Engineer: The target is bacterial sortase: MILYHGSNVEVRRPKLLKKQRQLDFGAGFYTTSDLNQAVRWAKRTSWRLGEPNSVVSVYELRDDQILDLRTLRFKIPDQGWLRFIVANRKGLPILDSWDLIIGPVANDLTASVIDLFLDGMYDEDEAIRRLLPQKLKDQITFKTNTAIQLLEWKEAILCE

The starting nanobody, numbered sequentially along its chain, is: EVQLLESGGGEVQPGGSLRLSCAASGFDFYFANMSWYRQAPGKQREWVSVINLILQTSYAESVKGRFTISRDNAKNTLYLQMSSLRAEDTAVYYCAKIGGTRREDVDYWGQGTLVTVKP

Structure prediction before any mutation:
């Protein structure tokens, strides 16, 4: 499969960084199968860092290489997905560990629902009822060096 | 003041069923990783099952297909549904709160509830 990573620079040799922002799937190397999603990430990163370039790095991950990876997959933004995001945002310990996490990426609409859930305005059932209709793109997060080393560099795309 | 109060133990015939409950208080149950352990007379305490905070479950090989762990976050209660019980399942069953990322990282134990499967 072809995977994309958006940044302000090309990332020919991805690494797990020791100091990393706590994101919805925790610390890791974030990719997507959606080129437009990666372009948006690249532009946001360049804007946030005050850098002039937006770059999408392109990798190949062969399906036969995934078979030995411990993978957590969320098909929809369900109860497990919501709990995982909240736990990562709060820095709570999550029992078990994975090489790879696949699931929906939160957008501005889902972020508002999650914030209201955290504030106690929604219970879990109400939050999920509002999340399930959302058609979200997948993100693929590499959690270990073993998993990252399976990414084969293909090219970089400079975005305008 | 963490408390884990097990109930539902008792005597049962082989092939029977039993449901254990564990009422939890003193911590945020919604975000807790919860587990069941058991200890047969004269044996070491052994892991039975775990349910993590994202509702994933795992079981010891000896109980797979016969036991089901579940949780009710509204009631702060952990459950163990036991079916097709055997004499080897006779033990004191303990509710456990896991404090780290590995199931052996138990923070708190319940008092235990006795399950006896009569031969």
């Amino acid at each position: 499969m072809i995977l994309y990573h958006g940044s302000n620079v090309e990332v020919r040799r991805p690494k797990l960084l020791k100091k990393q922002r706590q994101l919805d799937f925790g610390a890791g190397f974030y990719t997507t199968s959606d080129l437009n999603q990666a372009v948006r990430w690249a532009k946001r990163t360049s804007w946030r860092l005050g850098e002039p370039n937006s770059v999408v790095s392109v990798y190949e991950l062969r399906d036969d290489q995934i078979l030995d990876l411990r993978t957590l997959r969320f098909k929809i933004p369900d109860q497990g997905w919501l709990r995982f995001i909240v736990a990562n945002r709060k820095g709570l310990p999550i029992l078990d560990s994975w090489d790879l996490i696949i699931g929906p990426v939160a957008n501005d609409l889902t972020a508002s629902v999650i914030d209201l859930f955290l504030d106690g305005m929604y219970d879990e059932d109400e939050a999920i009822r509002r999340l399930l209709p959302q058609k979200l793109k997948d993100q693929i997060t590499f959690k270990t060096n073993t998993a990252i080393q399976l990414l084969e560099w293909k090219e970089a795309i400079l975005c305008e | 003041e963490v408390q884990l109060l097990e109930s539902g133990g008792g005597e049962v015939q082989p092939g029977g069923s039993l449901r254990l409950s564990c009422a939890a208080s003193g911590f945020d149950f919604y975000f807790a990783n919860m587990s069941w352990y058991r200890q047969a007379p004269g044996k070491q305490r052994e892991w039975v099952s775990v349910i993590n905070l994202i509702l994933q479950t795992s079981y010891a090989e000896s109980v797979k297909g016969r036991f089901t762990i579940s949780r009710d976050n509204a009631k702060n209660t952990l459950y163990l549904q036991m079916s097709s019980l055997r004499a080897e399942d006779t033990a004191v069953y303990y509710c456990a709160k896991i404090g780290g990322t590995r199931r052996e990282d138990v923070d708190y134990w319940g008092q235990g509830t006795l399950v006896t499967v009569k031969p």

Analyst: All structures and outcomes here are computed predictions, with no experimental check.

Engineer: What happens with N to V at binder position 52, in CDR2, and I to W at 98, in CDR3?

Analyst: The pair is predicted to destabilize the complex strongly. Binder N52 lies against target L95 and hydrogen-bonds to its backbone, while I98 only grazes it. Valine's side chain cannot make that bond and tryptophan may crowd the site, but the variant cannot be placed reliably. The start remains the baseline.

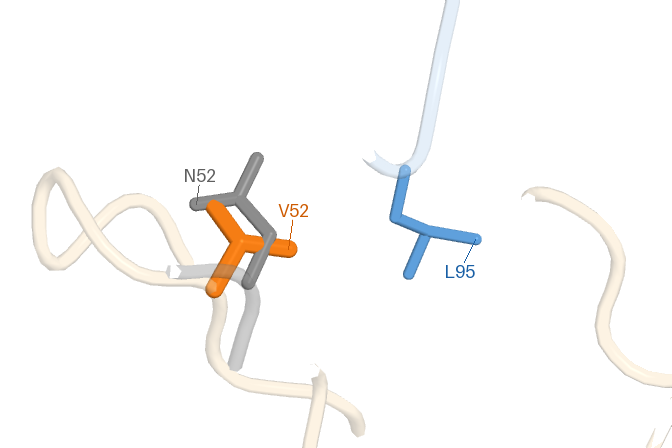
N to V at 52 beside target L95, overlaid on the earlier pose, with the old side chain gray, the new one orange and the target blue. Dashes in these pictures mark polar contacts in a single prediction; only those that persist from model to model count as bonds in the text.

Engineer: And N to E at 52 with L to Q at 53?

Analyst: This round is predicted to destabilize the complex. Binder L53 normally rests against target R83, A87 and I94, a partly hydrophobic patch that may suit glutamine poorly. The new contacts are uncertain, and glutamate could equally be responsible.

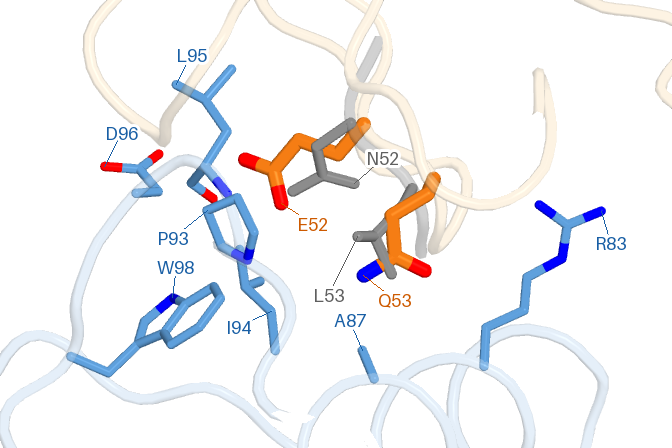
L to Q at 53 and N to E at 52, overlaid on the earlier pose near target R83, A87, I94 and L95.

Engineer: What about G to F at 100, in CDR3?

Analyst: A large destabilization is predicted. The glycine just brushes target P93 and L95. No dependable pose emerges, but a ring may need more room or backbone freedom than this spot allows.

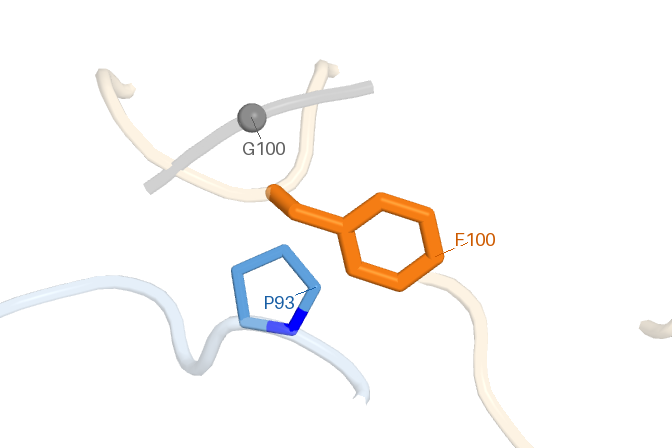
G to F at 100 beside target P93.

Engineer: Y to F at 30, in CDR1, with N to Y at 52?

Analyst: Together they are predicted to destabilize the complex greatly. Binder Y30 contacts target R83, F117 and E124, hydrogen-bonding to the last. Phenylalanine lacks its hydroxyl, and tyrosine at 52 adds bulk beside target L95. With the pose unresolved, neither can be singled out.

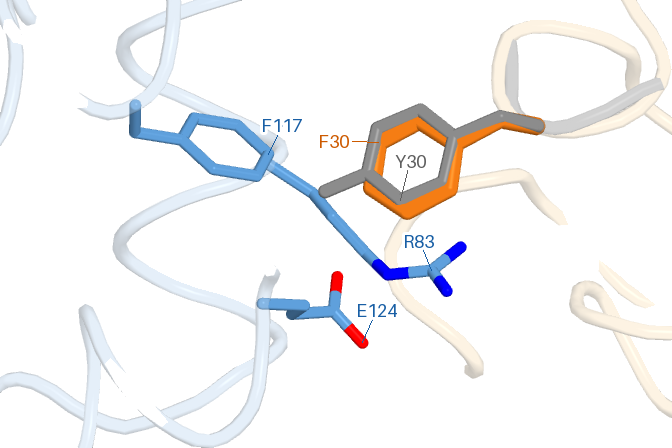
Y to F at 30, overlaid on the earlier pose near target R83, F117 and E124.

Engineer: N to W at 33, in CDR1, plus L to W at 53?

Analyst: The prediction is a much less stable complex. Binder N33 hydrogen-bonds to the backbone of target P93 and leans on L95, while binder L53 meets the intervening I94. Two tryptophans may overfill this stretch, though their placement is unclear.

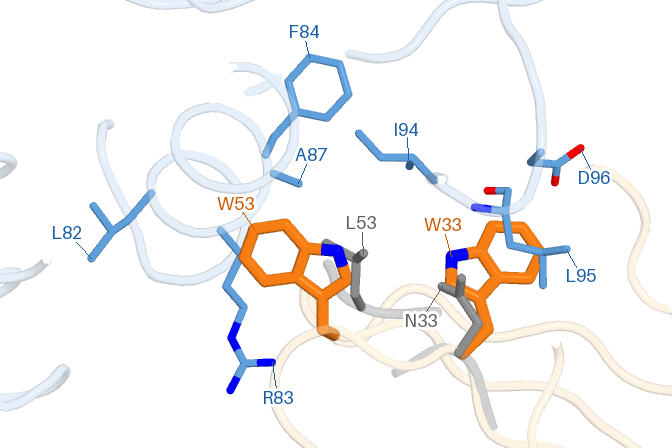
L to W at 53 and N to W at 33, overlaid on the earlier pose near target R83, A87, I94 and L95.

Engineer: Y to L at 30 and L to N at 53?

Analyst: These are predicted to destabilize the complex. Leucine cannot keep tyrosine's bond to target E124, and asparagine offers less hydrophobic surface to target A87 and I94. Either could matter, but there is no trustworthy pose to check.

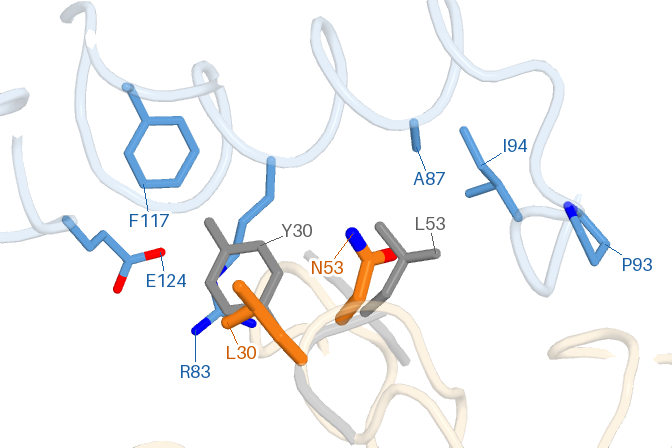
L to N at 53 and Y to L at 30, overlaid on the earlier pose near target R83, A87, I94 and E124.

Engineer: F to W at 31 with N to H at 33?

Analyst: This CDR1 pair is predicted to stabilize the complex greatly, and becomes the baseline. W31 keeps phenylalanine's contacts with target V86, K90 and L92 and adds R83 and A87. H33 hydrogen-bonds to the target backbone at both P93 and L95, and touches I94. Meanwhile binder N52 loses its backbone bond, and L53 its packing against target R83 and I94. Broader helix coverage and histidine's hold on the loop plausibly outweigh those losses.

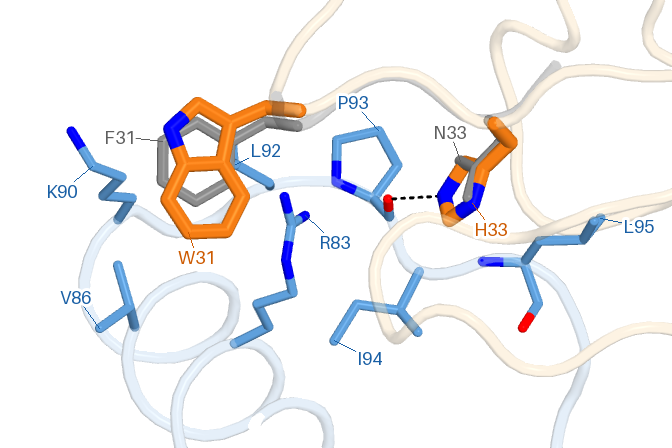
F to W at 31 and N to H at 33 near target R83, V86, L92, P93 and L95.

Engineer: From there, W to M at 31?

Analyst: That is predicted to destabilize the complex sharply. The pose becomes uncertain, and a slim, flexible methionine probably cannot replace a broad ring lying across target R83, V86, A87, K90 and L92.

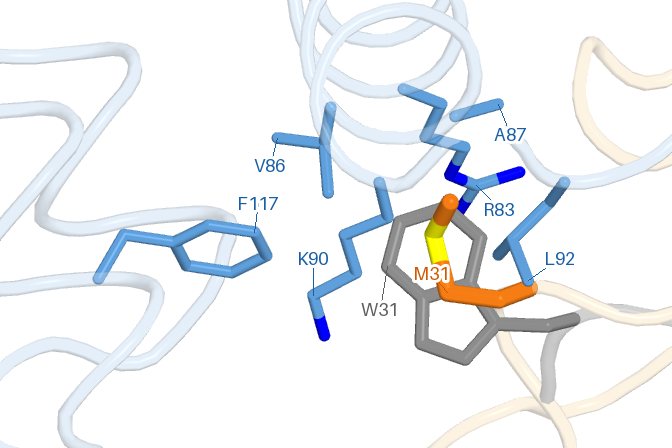
W to M at 31 among target R83, V86, A87, K90 and L92.

Engineer: N to L at 52 and I to L at 98?

Analyst: Strong destabilization is predicted. Binder L52 reaches beyond target L95 to target D96 and W98, and binder L98 settles against L95. However, binder T101 loses its backbone hydrogen bond with D96, H33 leaves target I94, and V50 leaves target L95. Binder R71 also nears the like-charged target R83. The added packing may come at the cost of the fit along the loop.

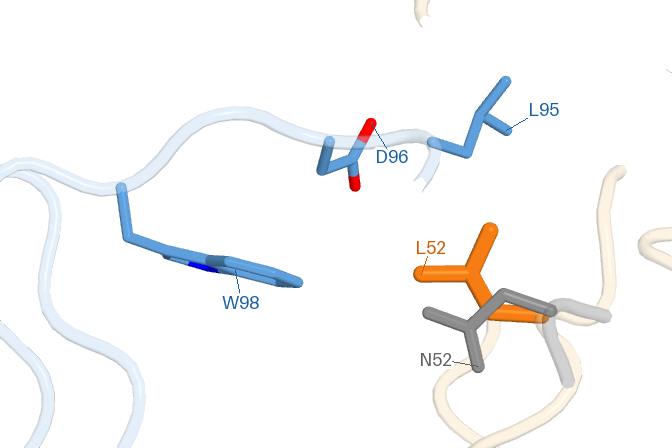
N to L at 52 near target L95, D96 and W98.

Engineer: I to R at 54, in CDR2, with T to L at 101, in CDR3?

Analyst: The complex is predicted to be far less stable. Binder I54 nestles among target L72, F74, G80, R83 and F84, a largely hydrophobic pocket that probably disfavors another positive charge. Leucine might also disturb the backbone bond to target D96. The variant's arrangement is unresolved.

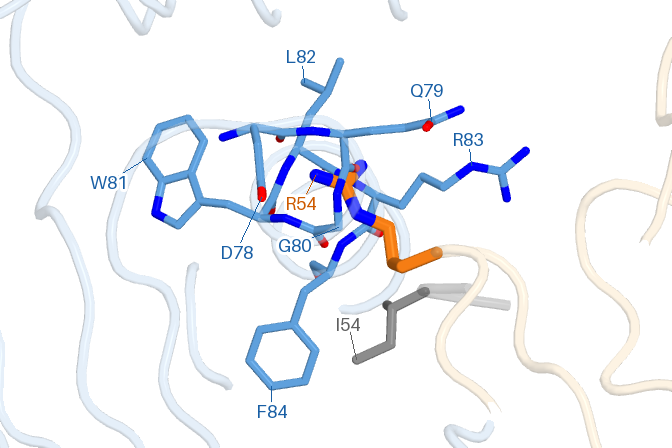
I to R at 54, overlaid on the earlier pose near target G80, R83 and F84.

Engineer: L to R at 55, again with T to L at 101?

Analyst: This too is predicted to destabilize the complex heavily. Binder L55 lies against target Q79 and R83, where arginine could be repelled. But no reliable pose supports that, and the shared substitution at 101 could explain both rounds.

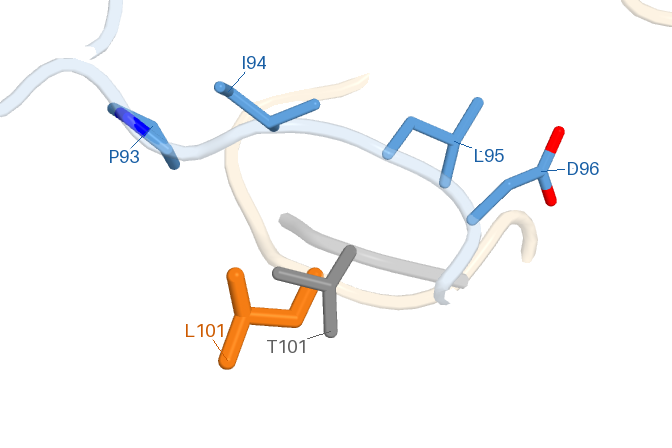
T to L at 101 beside target P93, I94, L95 and D96.

Engineer: What does V to I at 106, in CDR3, do?

Analyst: It is predicted to stabilize the complex and joins the baseline. Neither residue touches the target steadily. Elsewhere, binder I98 and R103 now press against target L95 as V50 withdraws, and R103 forms a salt bridge with target D96. The effect looks indirect, perhaps through the shape of CDR3.

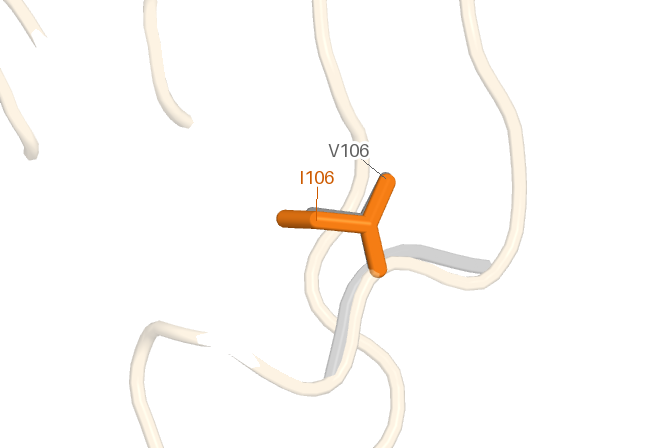
V to I at 106, with no target residue close enough to draw.

Engineer: And R to K at 103?

Analyst: The substitution is predicted to destabilize the complex. Lysine keeps the charge but loses the bridge to target D96 and only skims L95, while binder I54 loses target G80. Arginine's longer reach and flat tip seem to matter.

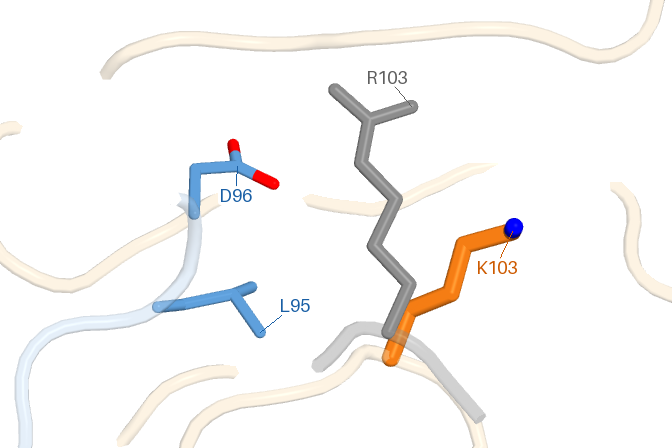
R to K at 103 beside target L95 and D96.

Engineer: G to W at 100?

Analyst: It is predicted to destabilize the complex severely. Tryptophan packs against target L92 and P93, but binder H33 loses its bond to target L95, and binder L53 and I54 lose target A87 and F74 respectively. As with phenylalanine, bulk here may keep the binder from seating closely.

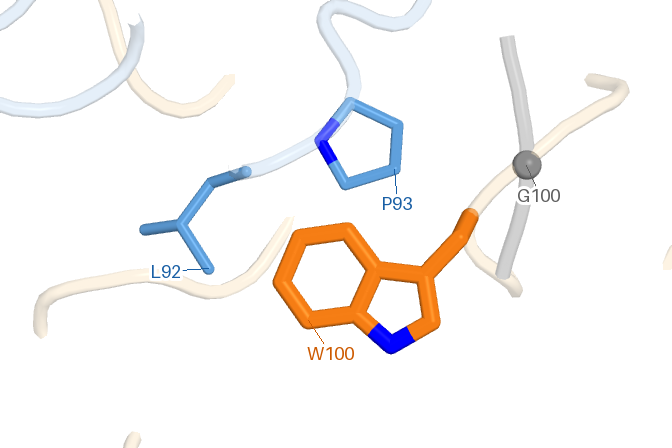
G to W at 100 beside target L92 and P93.

Engineer: H to G at 33 together with I to W at 54?

Analyst: A large loss of stability is predicted. Glycine removes the side chain that bonds to target P93 and L95, and tryptophan may be too big for the pocket by target F84. Without a credible pose, both explanations are inferences.

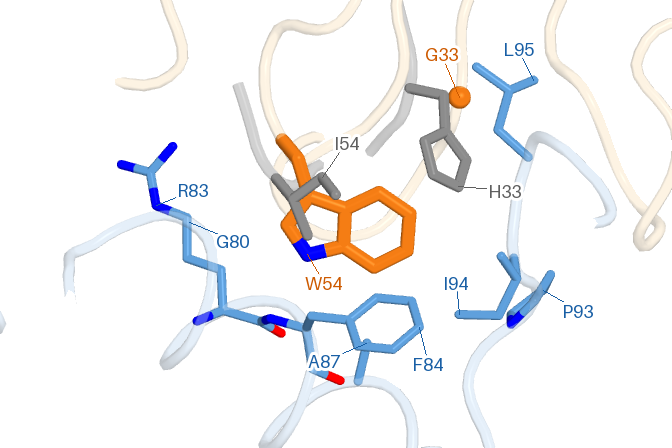
I to W at 54 and H to G at 33 near target R83, F84, P93 and L95.

Engineer: Y to S at 30 and N to S at 52?

Analyst: The pair is predicted to stabilize the complex and is carried forward. S30 keeps the hydrogen bonds to target R83 but gives up packing there and the bond to E124. S52 still touches target L95. Binder W31, H33 and I54 lose target K90, I94 and G80 respectively, so the contacts do not explain the gain.

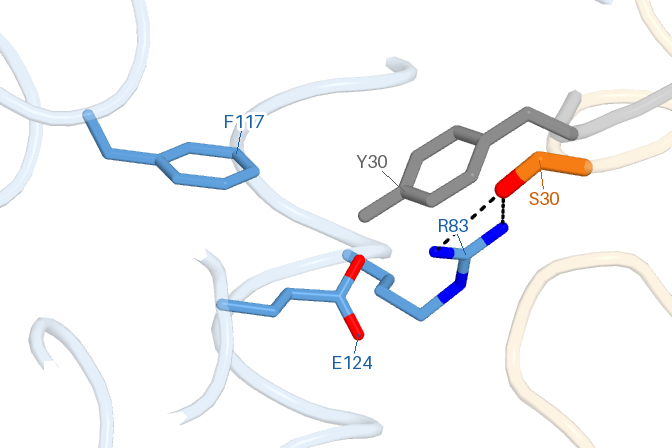
Y to S at 30 near target R83, F117 and E124.

Engineer: Which design ranks highest overall?

Analyst: The one with S30, W31, H33, S52 and I106, predicted to form a far more stable complex than the start: EVQLLESGGGEVQPGGSLRLSCAASGFDFSWAHMSWYRQAPGKQREWVSVISLILQTSYAESVKGRFTISRDNAKNTLYLQMSSLRAEDTAVYYCAKIGGTRREDIDYWGQGTLVTVKP

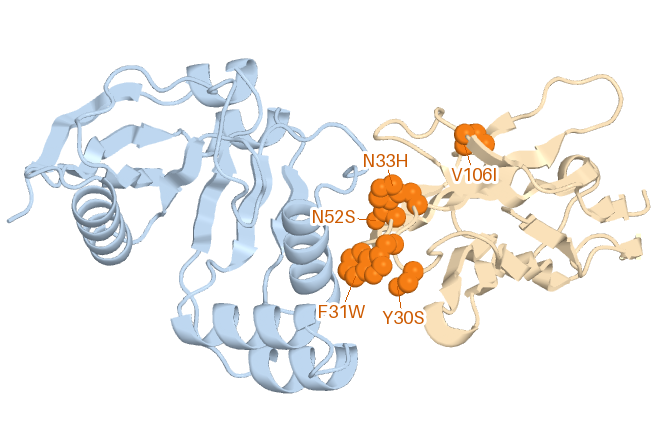
The whole final complex, target pale blue and binder pale orange, with side chains that differ from the start as orange spheres.

Engineer: So what does this target want from a binder?

Analyst: Around the target's R83 helix, the predictions favor a broad aromatic at binder position 31 and aliphatic side chains at 53 to 55, with I54 against target L72, F74 and F84. Along the target loop from P93 to D96, they favor hydrogen bonds to the backbone from binder H33 and the main chain of T101, plus arginine over lysine at 103. Isoleucine at 106 appears to help indirectly, and serines at 30 and 52 are favored as a pair.

They disfavor aromatics in place of binder G100 and methionine at 31. Bulky or hydrophobic residues at 52, polar ones at 53, tryptophan at 33, 53 or 54, and arginine at 54 or 55 also look risky, though that evidence comes only from paired substitutions. Extra packing is not favored when it costs hydrogen bonds to the target loop.